Replacements in an antibody Fv against a lipocalin-like protein

The target is a lipocalin-like domain-containing protein from Hymenobacteraceae.

Target sequence: MKNLSLLCLFAVALMAAKCGSGPNFPKEVYGKTWLYSYEEDSADVRTYRPNTFDFPASRGRTGFMIKEDGTFINYAIAPTDGLEEQPGKWTAQSKNVITVELEGAPGKLHTIEVLSGTPTVLKIKRKSSEDQ

Starting Fv, numbered sequentially along each chain: VH: DVQLQESGPSLVKPSQTLSLTCSVTGDFILDDYWSWIRKFPGNRLEYMGFVNSSGVPDYNPSLKSRISITRDTSKNQYYLDLNSVTTEDTATYYCANDHIGYWGQGTLVTVSA VL: DIVLTQSPATLSVTPGNSVSLSCRASQSVSFYLHWYQQKSHESPRLLIKYTSKSESGIPSRFSGSGSGTDFTLSINSVETEDFGMYFCQQSSSWIFTFGGGTKLEIK

Folding the sequences together gives this model.
Amino acid sequence: MKNLSLLCLFAVALMAAKCGSGPNFPKEVYGKTWLYSYEEDSADVRTYRPNTFDFPASRGRTGFMIKEDGTFINYAIAPTDGLEEQPGKWTAQSKNVITVELEGAPGKLHTIEVLSGTPTVLKIKRKSSEDQ
Amino acid sequence: DVQLQESGPSLVKPSQTLSLTCSVTGDFILDDYWSWIRKFPGNRLEYMGFVNSSGVPDYNPSLKSRISITRDTSKNQYYLDLNSVTTEDTATYYCANDHIGYWGQGTLVTVSA
Amino acid sequence: DIVLTQSPATLSVTPGNSVSLSCRASQSVSFYLHWYQQKSHESPRLLIKYTSKSESGIPSRFSGSGSGTDFTLSINSVETEDFGMYFCQQSSSWIFTFGGGTKLEIK
Repeated sequence: MKNLSLLCLFAVALMAAKCGSGPNFPKEVYGKTWLYSYEEDSADVRTYRPNTFDFPASRGRTGFMIKEDGTFINYAIAPTDGLEEQPGKWTAQSKNVITVELEGAPGKLHTIEVLSGTPTVLKIKRKSSEDQ
Repeated sequence: DVQLQESGPSLVKPSQTLSLTCSVTGDFILDDYWSWIRKFPGNRLEYMGFVNSSGVPDYNPSLKSRISITRDTSKNQYYLDLNSVTTEDTATYYCANDHIGYWGQGTLVTVSA
Repeated sequence: DIVLTQSPATLSVTPGNSVSLSCRASQSVSFYLHWYQQKSHESPRLLIKYTSKSESGIPSRFSGSGSGTDFTLSINSVETEDFGMYFCQQSSSWIFTFGGGTKLEIK
């Protein structure tokens, strides 16, 4: 069933692209290291800035990168304040929402809803899935 | 909406381990710092420590020899273990996230013989 | 450890009057100073984050100011629902610390 499972994942990705229901993210969202700018949060909306942003001195920052090929990289804080990469994959759920699965947490899904994205700021909602 | 809920015993005997669970809904536990805070009789608040997005904890130095904070990402839960408790550990225990300001309801734990 | 000293310990006020609560840090916390309200039998409620930024849903009568080591929470025209404990908290260091609290009570 592993070969069939790979075909299903590939077919699902192709079907999403062909149905025109893939995410409608601005181009600026892809391929950047987005770091958490928690000082700019409002309610449950999280603000991210590129890793080139002049952040204030603070604790280390979590973040992520969304790649157009379906690759997702989560950035966690290492014990030494460096970044630790946690690779994963994303699939489209709707025009503004992706589902993410990290390799280190198989079967544990969460969503990222992109509310807005510019070259310098990204605003999202990030929620865990209740049914894993 | 992020919600945090503490669970565990309300009474613990001296010298035993206090063990609490925080259940998180509406947020992904890998995405922030997740902490335990306690409030003593007399309204003093103490930040006990956290577990970070990599599952690595750090602790208030006053508790470092007795405390363990761990997580289970499959259950979206994190845990407090406080060893060798005394009556001075009687407090209301809260779980919280560090950057959004969500706190659990709190659970009173009494340490008594 | 960064010590936060709140004053006064208790404020007695008649509803409709304005008050200011002080929080002083033993060393600079930059703008990483936050204010919480806690009413009896409730969890702490974040009012003001990062010195002066109101949390969503907080009445406009609450405001924060200050920098470095000296911070103030202001409540204009106190309402009966505002009585309770107020705590400051710093997030400049790895291990956060809290002030001892100010009790706001009806005069």

All structures and binding outcomes here are computed predictions, and none has been measured experimentally.

The first candidate makes heavy-chain replacements D31F and H99L. Asp31 in CDR-H1 forms salt bridges with the target's Arg46 and Arg126, and His99 in CDR-H3 rests against its Tyr38. The candidate is predicted to bind more tightly, and both replacements carry forward. Phe31 lies against target His110 and Arg126, Leu99 keeps the Tyr38 contact, and heavy-chain Asp27 and Asp32 now pair with Arg126. The loop may benefit from adding a ring while its neighbors take over the charge pairing, though Leu99 could also contribute.

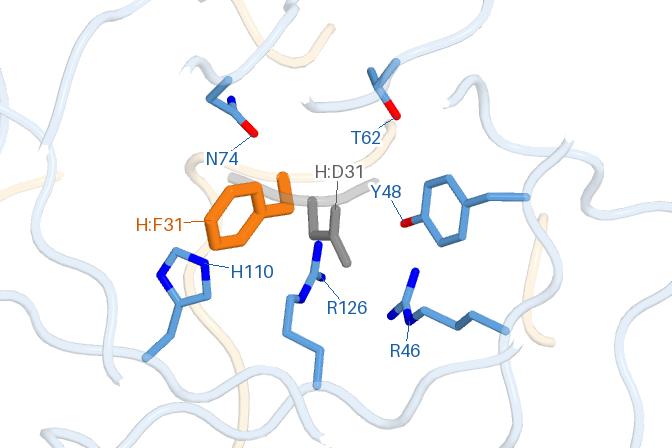
Heavy-chain D31F, old side chain in gray and new in orange, with target Arg46, His110 and Arg126 in blue. Throughout, dashed lines are the polar contacts of just the one model drawn; the discussion ignores those that don't recur across predictions.

Next, heavy-chain F31D restores the aspartate in place of the ring on target His110 and Arg126, while light-chain F31I replaces a CDR-L1 ring touching target Glu39. This ranks worse than the best design so far. The pose shifts, and Asp31 regains both arginines at the expense of salt bridges from heavy-chain Asp27 and Asp32. Light-chain Ile31 hardly reaches Glu39, so either missing ring could matter.

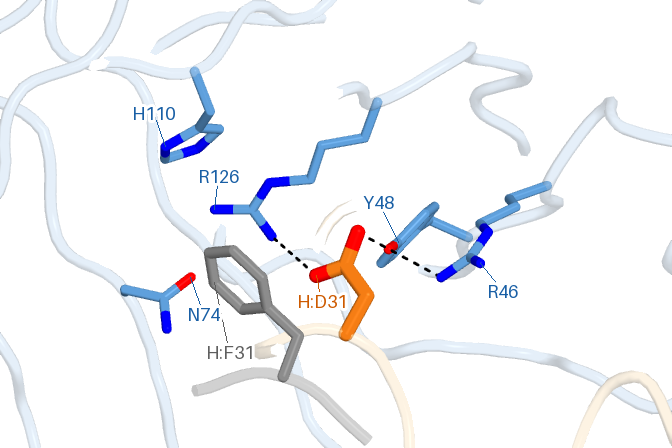
Heavy-chain F31D with target Arg46, His110 and Arg126.

Another candidate combines heavy-chain D27N and I100L. Asp27 pairs with target Arg46 and Arg126, whereas Ile100 only grazes target Tyr36 and Arg46. The result is a predicted loss. Leu100 stays peripheral, Asn27 makes neither salt bridge, and heavy-chain Asp32 loses Arg126. Removing a negative charge beside the arginines is the likelier cause.

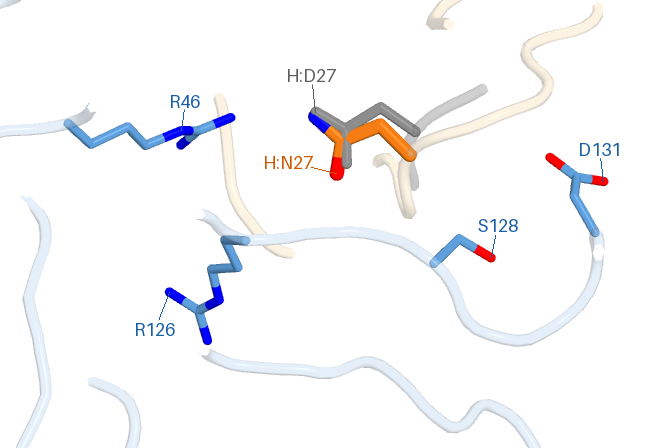
Heavy-chain D27N with target Arg46, Arg126 and Ser128.

Heavy-chain L30F and N52T change two residues with little contact: Leu30 brushes target Ala105, and Asn52 in CDR-H2 brushes target Ile77. The pair ranks higher and joins the best design so far. Phe30 reaches target Leu102, Ala105 and Lys108, and Thr52 settles against Ile77. Both plausibly add nonpolar contact where the fit was loose, but their shares cannot be separated.

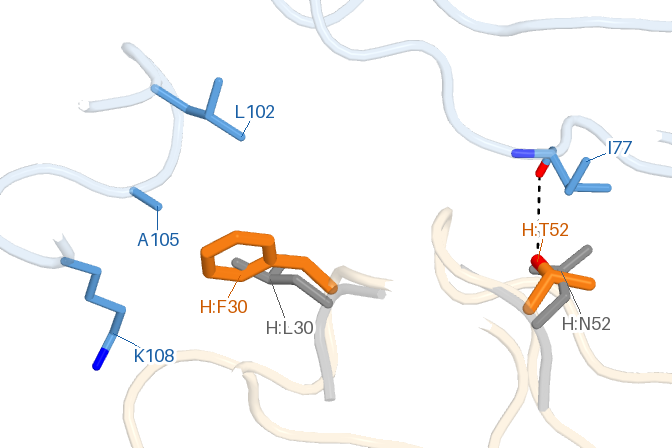
Heavy-chain L30F and N52T with target Ile77, Leu102, Ala105 and Lys108.

Heavy-chain D32G and T52I then replace the aspartate bridging target Arg46 and Arg126 and the threonine against target Ile77. The candidate ranks far lower. Its placement on the target is too uncertain to read contacts from. Glycine removes a charge and may loosen the loop, while isoleucine may crowd its site.

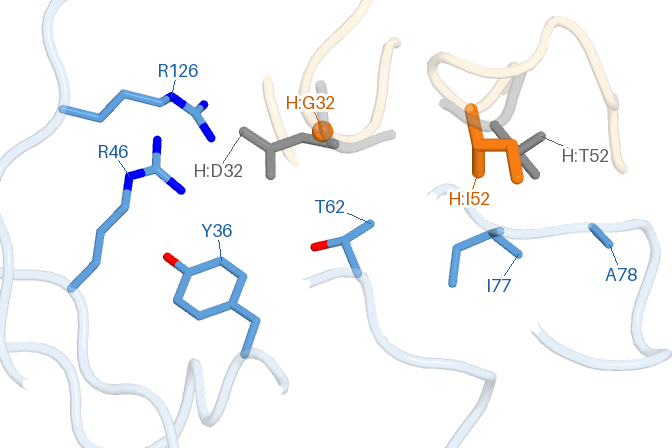
Heavy-chain D32G and T52I, laid onto the earlier design's pose, with target Arg46, Ile77 and Arg126.

The next candidate pairs heavy-chain F28Y with F31D. Phe28 lies along target Lys108, Leu109, His110 and Ser128, and Phe31 covers His110 and Arg126. Binding is predicted to be weaker. Tyr28 leaves its patch and only skims Arg126. Asp31 takes both arginines while heavy-chain Asp27 loses them, suggesting that the aspartates compete for partners.

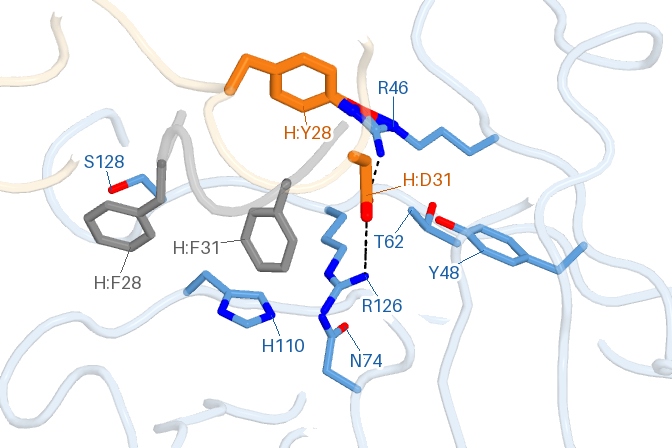
Heavy-chain F28Y and F31D with target Arg46, His110, Arg126 and Ser128.

Heavy-chain D32Q neutralizes a partner of target Arg46 and Arg126, alongside light-chain F96Y, which alters a CDR-L3 ring against target Arg59. A large predicted loss follows. Tyr96 keeps its contact, but Gln32 scarcely meets Arg46, and heavy-chain Asp27 loses that arginine too. As with glycine, the missing charge at 32 is a likely cause, although neither replacement there is tested alone.

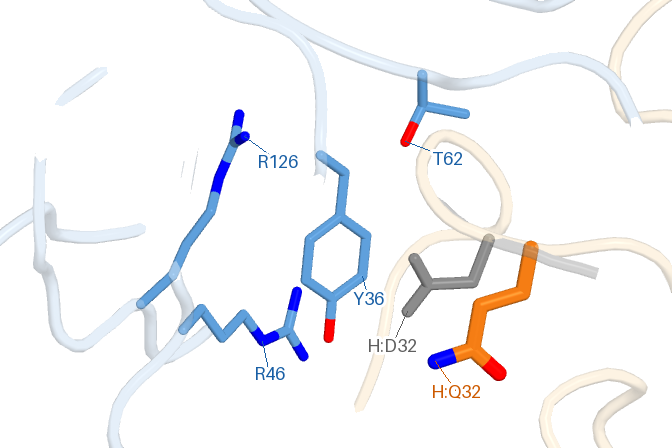
Heavy-chain D32Q with target Arg46 and Arg126.

Heavy-chain F31H and V56N put polar side chains where Phe31 meets target His110 and Arg126 and Val56 meets target Pro79. This candidate ranks far worse. Asn56 still touches Pro79, but the pose shifts and His31 makes only glancing contact with target Tyr36 and Arg46. Histidine may be too polar to hold the phenylalanine's place, and asparagine may suit the proline less than valine does.

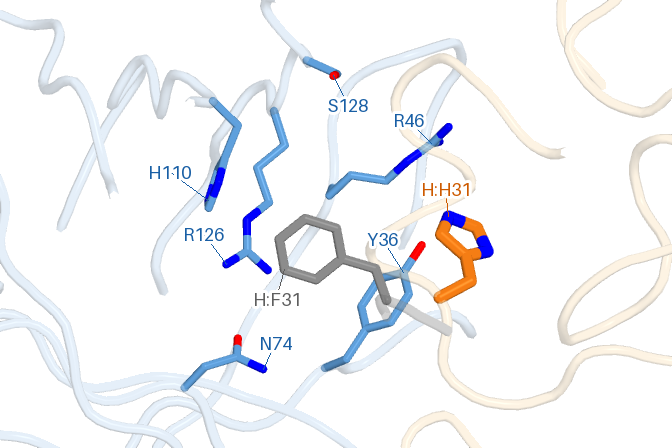
Heavy-chain F31H with target Tyr36, Arg46, His110 and Arg126.

Heavy-chain F31D, again removing the ring from target His110 and Arg126, now accompanies heavy-chain L99F, which enlarges the residue on target Tyr38. The combination ranks lower. In a shifted pose, Phe99 touches target Tyr36 and Tyr38, while Asp31 bridges both arginines and hydrogen-bonds to target Tyr48 and Thr62. Heavy-chain Asp27 again loses its salt bridges, so the new contacts seem to displace existing ones.

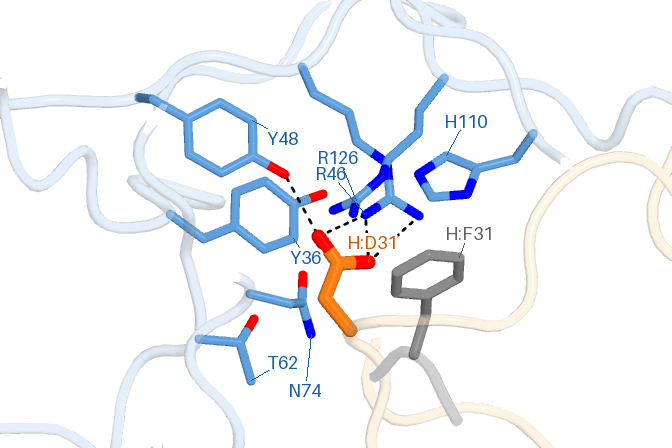
Heavy-chain F31D with target Arg46, Tyr48, Thr62 and Arg126.

Light-chain S56R and S91D come next. Ser56 in CDR-L2 touches target Ala43, and Ser91 in CDR-L3 has no consistent partner. The candidate brings a predicted gain, and both replacements carry forward. Arg56 keeps the Ala43 contact, while Asp91 forms a salt bridge with target Arg59 and a backbone hydrogen bond with target Ser58. The new charge pair is the more visible explanation, though it is not isolated.

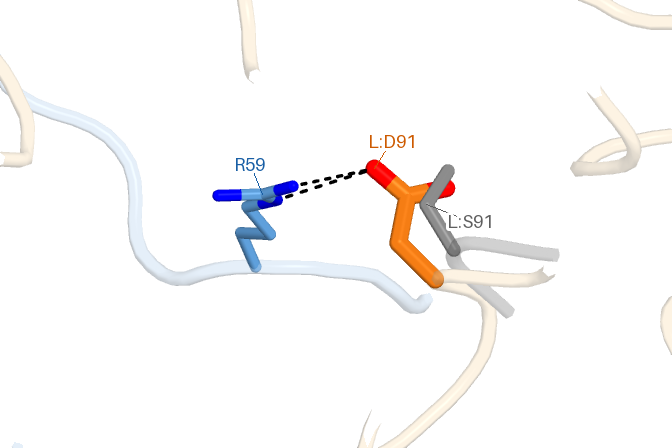
Light-chain S91D with target Arg59.

Heavy-chain S53T and L99K follow. Ser53 sits against target Ala76 and hydrogen-bonds to the backbone of Ile77, and Leu99 now contacts target Tyr38 and Arg59. The design is predicted to bind much more weakly. Thr53 trades its contacts for a backbone hydrogen bond with target Gln86, Lys99 barely reaches Tyr38, and heavy-chain Asp32 loses both salt bridges. A positive charge near Arg59 is probably unfavorable, and threonine's extra methyl may not fit.

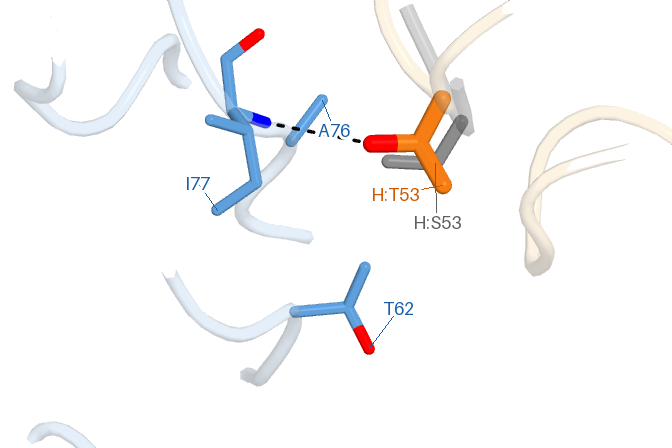
Heavy-chain S53T with target Ala76 and Ile77.

The following candidate combines heavy-chain F28N, at the ring on target Lys108 and Ser128, with light-chain F96Y, at the ring on target Arg59. It ranks far below the best design so far. Asn28 still touches Lys108 and gains a backbone hydrogen bond with Ser128, and Tyr96 hydrogen-bonds to Arg59. However, heavy-chain Phe30, Phe31 and Tyr33 lose their packing on Lys108, Arg126 and Arg59, respectively. The added polar bonds apparently do not compensate.

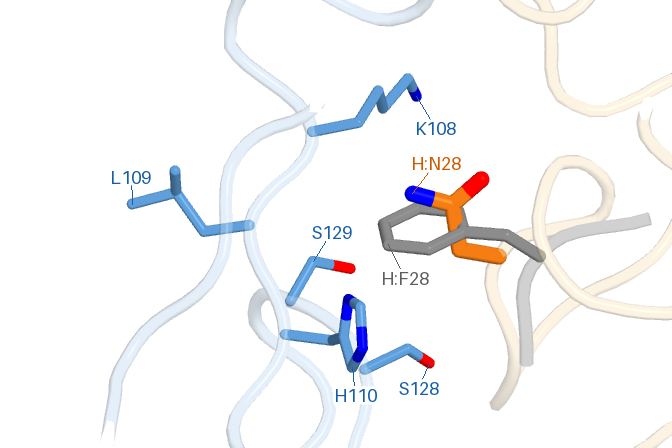
Heavy-chain F28N with target Lys108 and Ser128.

Heavy-chain F28N is also tried with light-chain Y50N, removing one ring from target Lys108 and Ser128 and another from target Tyr38 and Glu39. The predicted loss is large. No reliable pose emerges, so contacts cannot explain it, but shrinking aromatic side chains on both chains may leave too little packing.

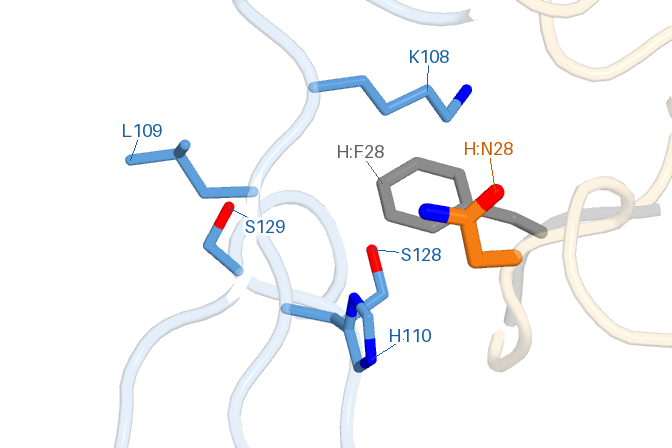
Heavy-chain F28N with target Lys108, His110 and Ser128.

Heavy-chain L99N replaces the leucine against target Tyr38 and Arg59, while light-chain R56S restores the serine at the position touching target Ala43. This ranks much worse. Ser56 has no stable contact, and Asn99 hydrogen-bonds to Arg59 but leaves Tyr38. Heavy-chain Asp98 loses its bridge to Arg59, and heavy-chain Asp32 its bridge to target Arg46. Position 99 may need nonpolar packing that keeps the surrounding charge pairs in place.

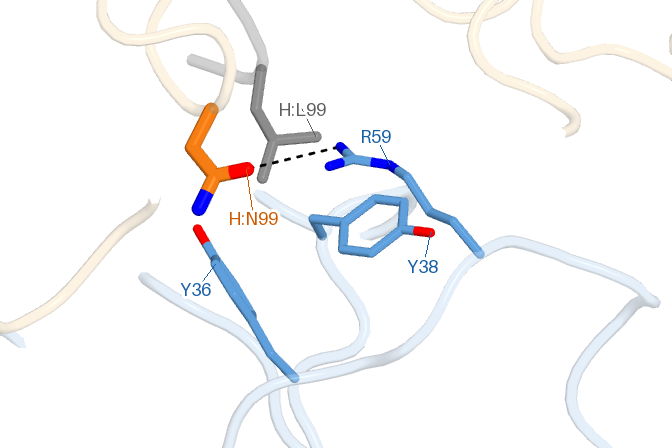
Heavy-chain L99N with target Tyr36, Tyr38 and Arg59.

The best design overall carries heavy-chain L30F, D31F, N52T and H99L with light-chain S56R and S91D. It ranks far higher than the start, and its interface is predicted with confidence.

Final sequence: VH: DVQLQESGPSLVKPSQTLSLTCSVTGDFIFFDYWSWIRKFPGNRLEYMGFVTSSGVPDYNPSLKSRISITRDTSKNQYYLDLNSVTTEDTATYYCANDLIGYWGQGTLVTVSA VL: DIVLTQSPATLSVTPGNSVSLSCRASQSVSFYLHWYQQKSHESPRLLIKYTSKSERGIPSRFSGSGSGTDFTLSINSVETEDFGMYFCQQDSSWIFTFGGGTKLEIK

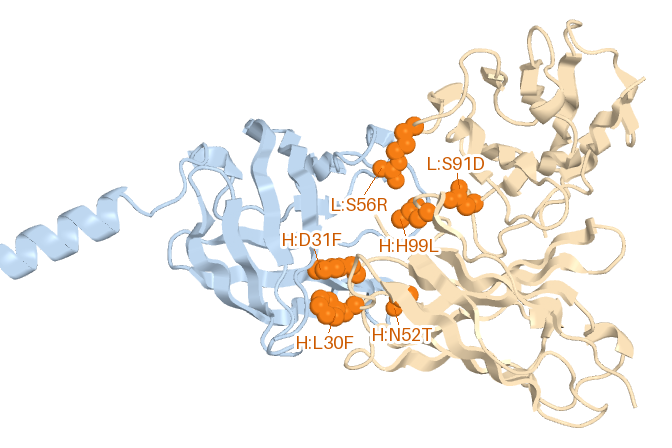
The final complex, target in pale blue and binder in pale orange, with side chains that differ from the start as orange spheres.

Against this target, the predictions favor a CDR-H1 that mixes acids with rings: heavy-chain Asp27 and Asp32 facing the target's Arg46 and Arg126, and Phe28, Phe30 and Phe31 covering its Leu102, Lys108, His110 and Arg126. In CDR-H2, compact Thr52, Ser53 and Val56 suit the target stretch from Ala76 to Pro79. Target Arg59 is best met by heavy-chain Asp98 and light-chain Asp91, with heavy-chain Tyr33 and Leu99 and light-chain Phe96 around it. Light-chain Phe31, Tyr32 and Tyr50 supply aromatic packing at target Glu39.

The predictions disfavor neutralizing heavy-chain 27 or 32, putting a third aspartate at heavy-chain 31, making heavy-chain 28 or 99 polar, and adding a hydroxyl to light-chain Phe96. Because every candidate changes two residues, these preferences are inferences from pairs.